# Substitution Analysis of a Nanobody Against a Bacterial NUDIX Hydrolase

The target was a bacterial NUDIX hydrolase, possibly one domain of it.

Target sequence: MYIAAYLVLIKDGKILLSKRKDTGYQDGNFSLVSGHFDGAETAKQCIIREAKEEANIKLTLDATNEVHVLHQLCPDKEYMGVFLKTDYWSGTIENLKPDKCDELTWFDLDNLPSNMVPEISSALENIKNGIFYSEFGW

Starting nanobody (VHH): QVQLVETGGGLVQAGGSLRLSCATSGFTSNIFFSGWYRQAPGKERELVASIFYNGRKNYADSVKGRFTISRDNAKNTISLEMNSLKPDDTAVYYCNIEPFTDVDADNWGQGTQVTVSS

Predicted structure:
């Protein structure tokens, strides 16, 4: 079982998406800034670290809150994904992991790209509807 | 009040080594991110090495394999081991840290000069 954290970053009605590249899963499709827990860290700590490391985004513990949990079954893996939204952030967004991310791009929340990672698209819809917990791939 | 004191710079021949040290004080919360930066005359300050609270490290391509960042939480110090130094590494080196709770902790020390002669 793996645990990952996902960043729901919204500015002026747009959400920041991350296009997967050379990861072996859903490459060419848009997901979120995210990563596996390193162990001995909370979901907030994890996403703060991943945001800085992948995108040069500075988050804080007090402005960052859990908004959704996704329980996902893949063919060979089981995941718990924690989705966190932030009220305040800073930094100049840069693609700091170009070997695994093709682009970091803002999209209108009402006009997401057609090539979304399916479980991420599902989670974002549930977040919009105020649903805290969902299951995907069961 | 957060204070940062960089030491360990100096003049060294190309191919040589230096170890920089950064003493940190005035922090009451756990350090989230520590970085070594450098600034050559007429250029912008750039991040060259970083270490997160959990030990994960990152390096600029220009120093990867030659520089090593480390942190000793008991001594409140951040170190930069610099090997195989090149003239292009000549700069004033600065450390900085970010806590978990404050994204605007932008306090800089005086830095330490590293000069690499050919």
């Amino acid at each position: 079982m793996y645990i990952a954290a996902y960043l729901v970053l919204i500015k002026d009605g747009k959400i920041l998406l991350s296009k997967r590249k050379d990861t072996g899963y859903q490459d060419g499709n848009f997901s979120l800034v995210s990563g596996h827990f390193d162990g001995a860290e909370t979901a907030k700590q994890c996403i703060i670290r991943e945001a800085k490391e992948e995108a040069n985004i500075k988050l804080t513990l007090d402005a960052t809150n859990e908004v959704h949990v996704l329980h996902q079954l893949c063919p060979d893996k089981e995941y718990m994904g924690v989705f966190l939204k932030t009220d305040y952030w800073s930094g100049t967004i840069e693609n700091l992991k170009p070997d695994k991310c093709d682009e970091l791009t803002w999209f209108d929340l009402d006009n997401l790209p057609s090539n979304m990672v399916p479980e991420i698209s599902s989670a974002l819809e549930n977040i919009k509807n105020g649903i805290f917990y969902s299951e995907f791939g069961w | 009040q957060v204070q940062l004191v960089e030491t360990g710079g100096g003049l060294v021949q190309a191919g040589g080594s230096l170890r920089l040290s950064c003493a940190t004080s005035g922090f009451t919360s756990n350090i989230f991110f520590s970085g070594w930066y450098r600034q050559a005359p007429g250029k912008e300050r750039e991040l060259v090495a970083s270490i997160f609270y959990n030990g994960r490290k990152n390096y600029a391509d220009s120093v990867k394999g030659r520089f090593t960042i480390s942190r000793d939480n008991a001594k409140n110090t951040i170190s930069l081991e610099m090997n195989s130094l090149k003239p292009d590494d000549t700069a004033v080196y600065y450390c900085n840290i970010e806590p978990f709770t404050d994204v605007d902790a932008d306090n800089w020390g005086q830095g330490t000069q590293v000069t690499v002669s050919s």

All structures and binding outcomes here were computed by a model, not measured. Residues are numbered sequentially along each chain.

## 1. F to P at position 52 with E to P at position 98

This mutant changed F52 in CDR2 and E98 in CDR3. The starting design could not be placed on the target with confidence, so no contact could be assigned to either residue.

Predicted binding by the F52P, E98P variant trailed that of the running best, and the start remained the incumbent. The new prolines had no reliable placement either. Proline is rigid and has neither the aromatic ring of F nor the charge of E, which may have contributed, but the contacts could not show this or separate the two substitutions.

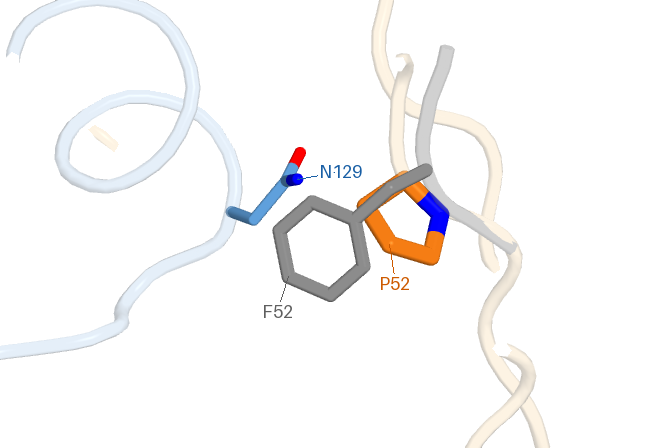
Close-up of F52P, with the old binder laid onto the new pose, the old side chain in gray, the new one in orange and target residue N129 in blue. In every panel, a dashed line is a polar contact in that particular model; a bond that most other predictions lack is treated as absent in the text.

## 2. T to D at position 101

T101 sat in CDR3. The substitution replaced a small, neutral, polar side chain with a negatively charged one. The incumbent still lacked a dependable pose, so the contacts of T101 were unknown.

T to D at position 101: a better binder, by prediction. The T101D mutant became the incumbent. D101 itself made no steady contact with the target, so the contacts did not explain the gain. The model did now place the nanobody on the target, giving later substitutions an interface to be compared with.

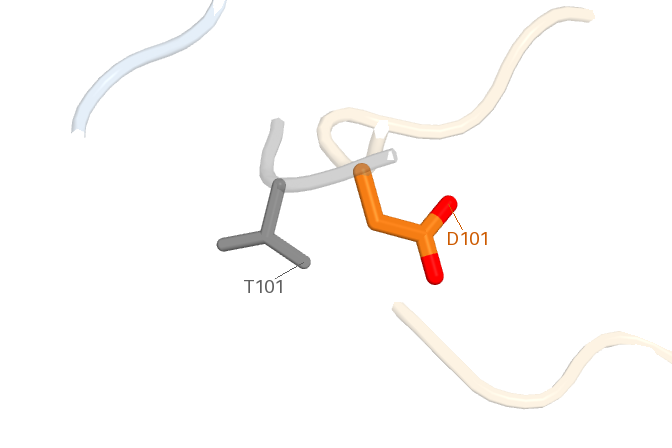
Close-up of T101D, with no target residue near enough to be drawn.

## 3. N to K at position 54

In the incumbent, N54 in CDR2 hydrogen-bonded to target D38. The substitution introduced a longer, positively charged side chain facing an acidic target residue.

The binder with N54K was predicted to bind the target far less avidly than the running best, and the incumbent stayed. The confident pose was lost, and the contact with D38 with it. Opposite charge alone evidently did not preserve the interaction in the model; the greater length of lysine may have suited this site poorly.

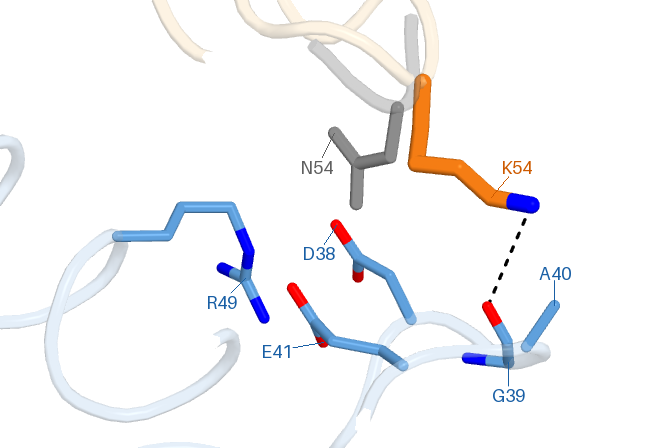
Close-up of N54K, with target residues D38, G39, A40, E41 and R49.

## 4. D to V at position 102

D102 lay in CDR3, next to the D101 introduced earlier. It made no steady contact with the target. Valine removed its negative charge and put a compact hydrophobic side chain in its place.

Predicted binding by the D102V variant resembled that of the running best, and the incumbent was retained. V102 also lacked a steady target contact. The likely reason is simple: at a position that did not engage the target, a change in charge and polarity had little to act on.

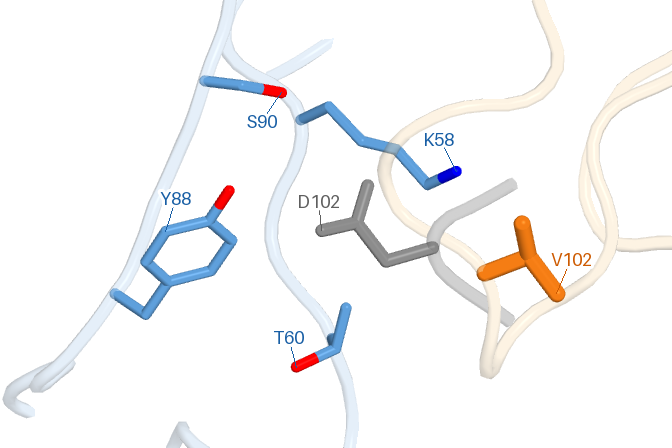
Close-up of D102V, with target residues K58, T60, Y88 and S90.

## 5. F to E at position 33

F33 in CDR1 packed against target K52. The substitution exchanged its aromatic ring for a negatively charged side chain, which could in principle have attracted the lysine.

F to E at position 33: a far worse binder, by prediction. The incumbent stayed, and the mutant had no trustworthy pose, so no salt bridge with K52 could be claimed. The inference is that the broad nonpolar surface of phenylalanine mattered more here than an added opposite charge.

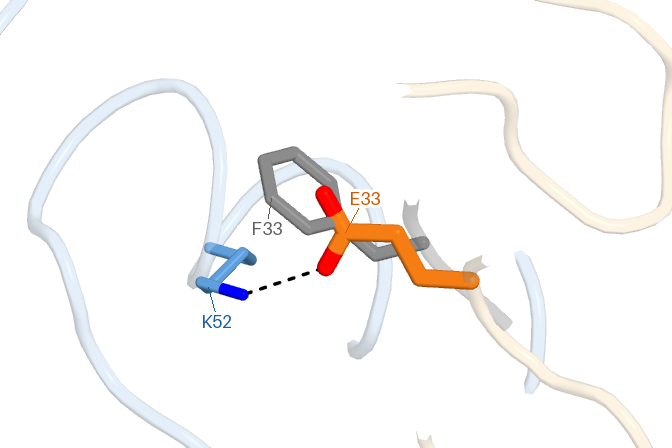
Close-up of F33E, with target residue K52.

## 6. F to E at position 52

F52 in CDR2 packed against target R49, K52 and E53, a group of two basic residues and one acidic one. Glutamate offered a charge to the basic pair but gave up the aromatic ring.

The binder with F52E was expected to bind the target far less avidly than the running best, so the incumbent was kept. No reliable pose remained. Loss of the ring's packing surface probably outweighed any attraction to R49 and K52, and the new charge would also have been unfavorable near E53.

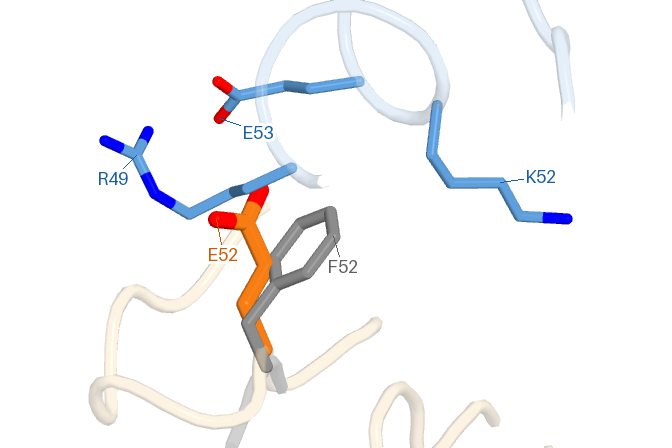
Close-up of F52E, laid onto the earlier design's pose, with target residues R49, K52 and E53.

## 7. F to L at position 32 with F to Y at position 52

This mutant altered two aromatic residues. F32 in CDR1 packed against target I48, R49 and K52, while F52 in CDR2 packed against R49, K52 and E53. Leucine kept position 32 hydrophobic without a ring; tyrosine kept the ring at position 52 and added a hydroxyl.

Predicted binding by the F32L, F52Y variant trailed that of the running best, and the incumbent stayed. Neither new residue could be placed confidently. The smaller side chain at 32 and the added polarity at 52 are both possible causes, and this mutant could not tell them apart.

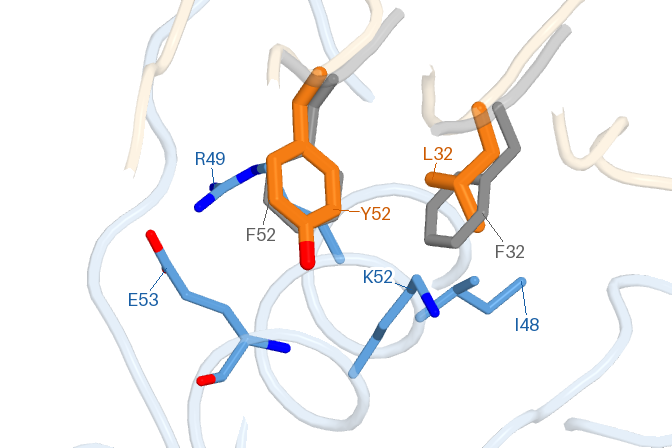
Close-up of F52Y and F32L, with target residues I48, R49, K52 and E53.

## 8. F to H at position 52

F52 still packed against target R49, K52 and E53. Histidine retained an aromatic ring, but a smaller and more polar one.

F to H at position 52: a worse binder, by prediction. The incumbent was unchanged, and the pose was again unreliable. Aromaticity alone did not appear to be enough; the larger, nonpolar ring of phenylalanine probably gave better packing.

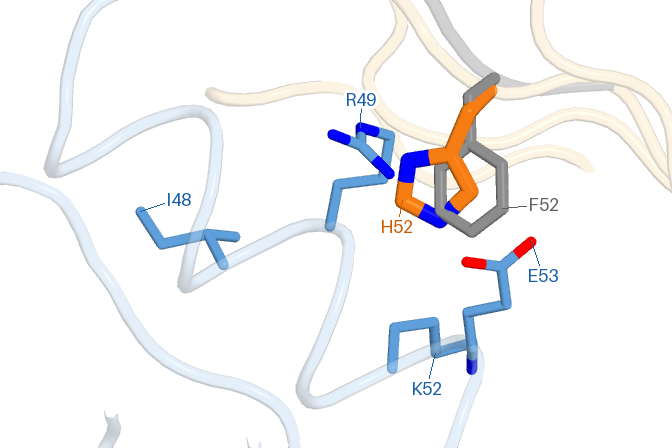
Close-up of F52H, laid onto the earlier design's pose, with target residues I48, R49, K52 and E53.

## 9. R to Y at position 56

R56 in CDR2 formed salt bridges with target D38 and E53 and packed against R49 and E53, although its charge also lay close to the like charge of R49. Tyrosine removed the positive charge while keeping a large side chain.

The binder with R56Y was predicted to bind the target far less avidly than the running best, leaving the incumbent in place. The mutant had no dependable pose. Tyrosine cannot replace arginine's charge pairing with two acidic residues, which is the likely reason for the loss.

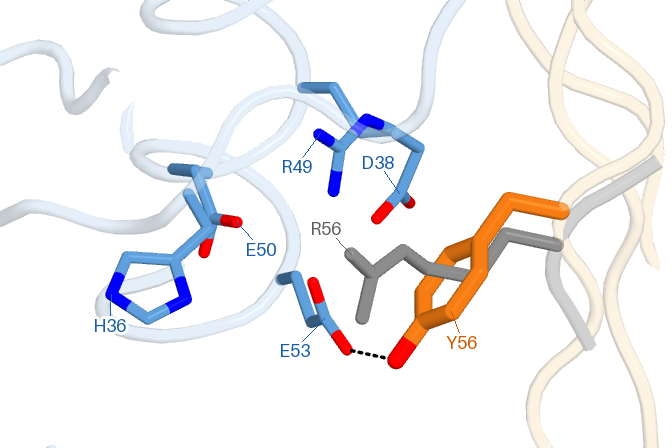
Close-up of R56Y, with target residues H36, D38, R49, E50 and E53.

## 10. N to Q at position 54 with E to S at position 98

N54 in CDR2 hydrogen-bonded to target D38, and E98 in CDR3 formed a salt bridge with target K52. Glutamine kept the amide of asparagine on a longer side chain, while serine replaced a charged residue with a short neutral one.

Predicted binding by the N54Q, E98S variant fell far short of that of the running best, and the incumbent stayed. Both contacts disappeared along with the confident pose. Serine cannot form the salt bridge, and the longer glutamine may have fitted poorly, but the share of each substitution was not resolved.

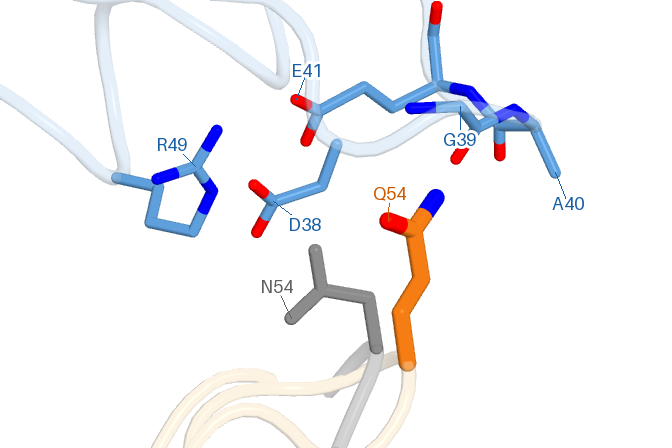
Close-up of N54Q, laid onto the earlier design's pose, with target residues D38, G39, A40, E41 and R49.

## 11. F to G at position 52

The CDR2 residue F52, packed against target R49, K52 and E53, was replaced with glycine, which has no side chain beyond a hydrogen.

F to G at position 52: a far worse binder, by prediction. The incumbent was retained, and the mutant could not be placed reliably. Removing the whole packing surface is the probable cause.

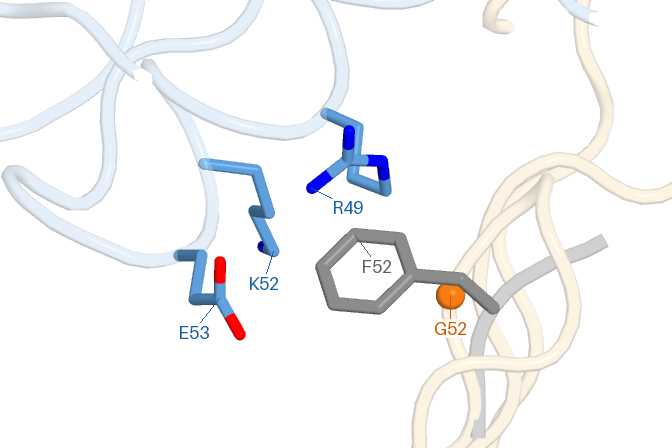
Close-up of F52G, with the variant laid onto the earlier design's pose and target residues R49, K52 and E53.

## 12. F to A at position 32 with D to L at position 104

F32 in CDR1 packed against target I48, R49 and K52. D104 in CDR3 made no steady target contact. This mutant trimmed the first to a small methyl side chain and turned the second from charged to hydrophobic.

The binder with F32A and D104L was predicted to bind the target far more avidly than the running best, and it became the incumbent. A32 kept only a slight contact with I48, and L104 lightly contacted Y88 and S90. Elsewhere, the binder's Y53 gained packing against E41, and E98 gained packing against K52 and K58. Leucine may have suited the surface near Y88 better than a charge did, but the gain belonged to the pair.

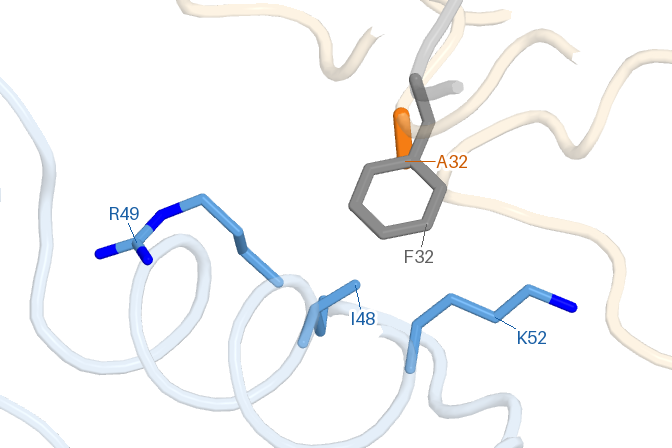
Close-up of F32A, with target residues I48, R49 and K52.

## 13. V to G at position 103

V103 in CDR3 packed against target T60 and Y88, and its backbone hydrogen-bonded to S90. Glycine removed the side chain responsible for that packing.

Predicted binding by the V103G variant far surpassed that of the running best, making it the new incumbent. The backbone of G103 hydrogen-bonded to K58 instead. The side chain of D101 now packed against L61 and hydrogen-bonded to the backbone of L61 and D62. Glycine's small size and flexibility probably let the loop settle into this arrangement.

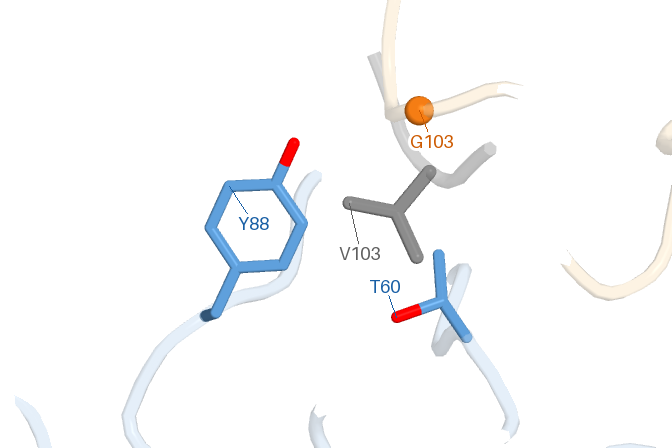
Close-up of V103G, with the old binder laid onto the new pose and target residues T60 and Y88.

## 14. L to I at position 104

In the new incumbent, L104 in CDR3 packed against target K58, Y88, W89 and S90. Isoleucine is equally hydrophobic in character but branches closer to the backbone.

L to I at position 104: a far worse binder, by prediction. The incumbent stayed. I104 packed against the same four target residues, but the backbone hydrogen bond from G103 to K58 was lost. The different side-chain shape may have disturbed the neighboring loop, though the contacts alone did not account for so large a drop.

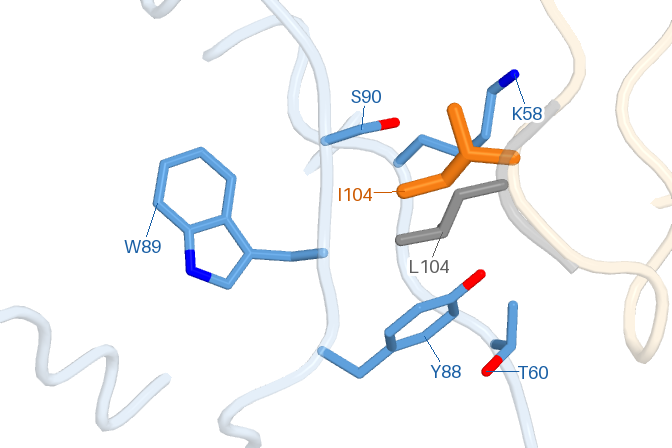
Close-up of L104I, with target residues K58, T60, Y88, W89 and S90.

## 15. F to M at position 52 with R to Y at position 56

Two CDR2 residues changed together. F52 packed against target R49, K52 and E53; R56 packed against R49 and E53 and formed salt bridges with D38 and E53.

The binder with F52M and R56Y was expected to bind the target far less avidly than the running best, so the incumbent was kept. M52 packed against the same three residues as F52. Y56 packed against and hydrogen-bonded to D38, but both salt bridges were gone. Hydrogen bonds from N54 to D38, from N58 to E53 and from the A105 backbone to K58 were also lost. The missing arginine charge is a likely contributor, but the effect of methionine was not isolated.

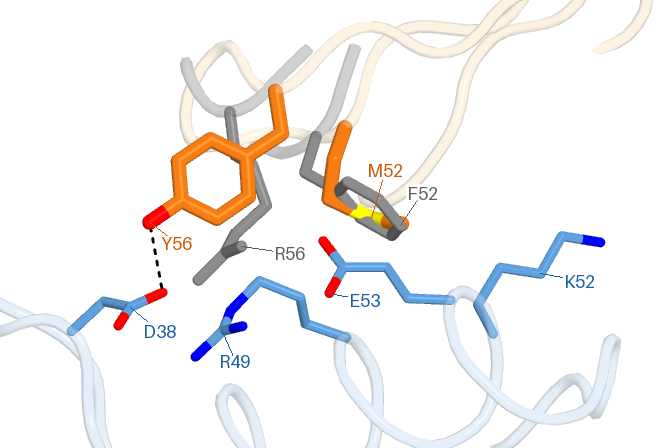
Close-up of F52M and R56Y, with target residues D38, R49, K52 and E53.

## 16. G to Y at position 103

G103 in CDR3 hydrogen-bonded to target K58 through its backbone. Tyrosine added a large aromatic side chain at this point.

Predicted binding by the G103Y variant trailed that of the running best by a wide margin, and the incumbent stayed. Y103 packed against T60, but the backbone bond to K58 disappeared. D101 also lost its hydrogen bonds to the backbone of L61 and D62 and its packing against D62. The bulk of tyrosine probably displaced the loop from its better arrangement.

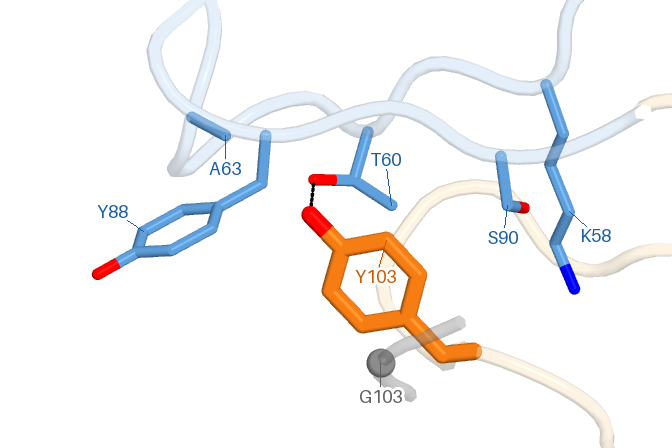
Close-up of G103Y, with target residues K58, T60, A63, Y88 and S90.

## 17. D to I at position 101

D101 in CDR3 packed against target L61 and D62, and its side chain hydrogen-bonded to the backbone of both, despite the like charge of D62 nearby. Isoleucine replaced it with a hydrophobic side chain.

D to I at position 101: a far worse binder, by prediction. The incumbent was unchanged. I101 still packed against L61, but its side chain cannot hydrogen-bond, which probably explains part of the loss. Backbone hydrogen bonds from G103 and A105 to K58 also vanished, as did the packing of L104 against S90.

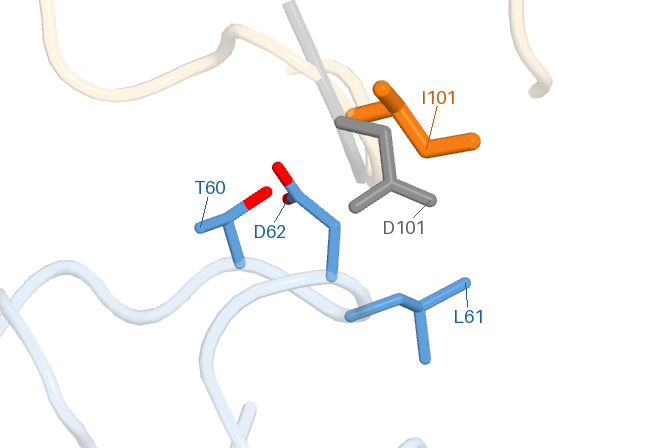
Close-up of D101I, with target residues T60, L61 and D62.

## Final design and what the target favors

The best design overall was the V103G mutant, which carried F32A, T101D, V103G and D104L. It was predicted to bind far better than the start, with a confident modelled interface.

Final design: QVQLVETGGGLVQAGGSLRLSCATSGFTSNIAFSGWYRQAPGKERELVASIFYNGRKNYADSVKGRFTISRDNAKNTISLEMNSLKPDDTAVYYCNIEPFDDGLADNWGQGTQVTVSS

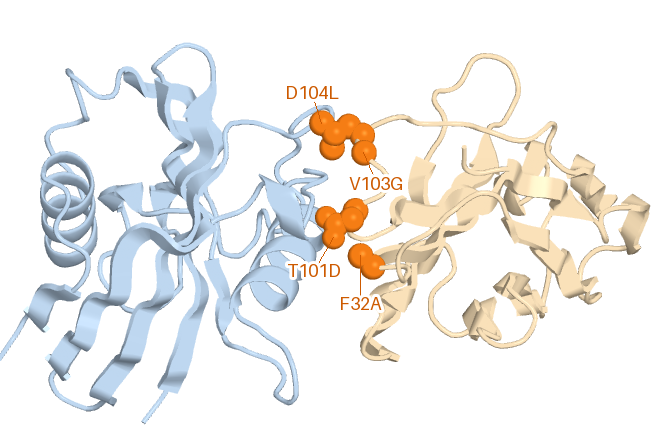
The whole final complex, with the target in pale blue, the binder in pale orange and the side chains that differ from the start as orange spheres.

The predictions favored a binder that combined aromatic packing, charge pairing and a closely fitted CDR3 loop.

In CDR1 and CDR2, F33 and F52 supplied nonpolar aromatic surface around target K52, with F52 also reaching R49 and E53. Glutamate was unfavorable at both positions, and glycine and histidine were unfavorable at 52; tyrosine and methionine there were tried only alongside other changes. R56 should keep its positive charge for D38 and E53. N54 suited D38, whereas lysine did not; glutamine remains unresolved because E98 changed with it. F32 was dispensable in the F32A, D104L pair.

In CDR3, the predictions favored aspartate at 101 to reach the backbone of L61 and D62, and glycine at 103, where both valine and tyrosine fared worse. Leucine at 104 suited K58, Y88, W89 and S90 better than isoleucine, although its advantage over aspartate was seen only together with F32A. E98 paired with K52, but its importance was never tested alone. Position 102 tolerated either aspartate or valine.

The main things to avoid are losing the charge at 56, replacing F52 with a small or polar side chain, and adding bulk at 103. Keeping the same contacts is not sufficient either: isoleucine at 104 did so and was still predicted to bind far worse.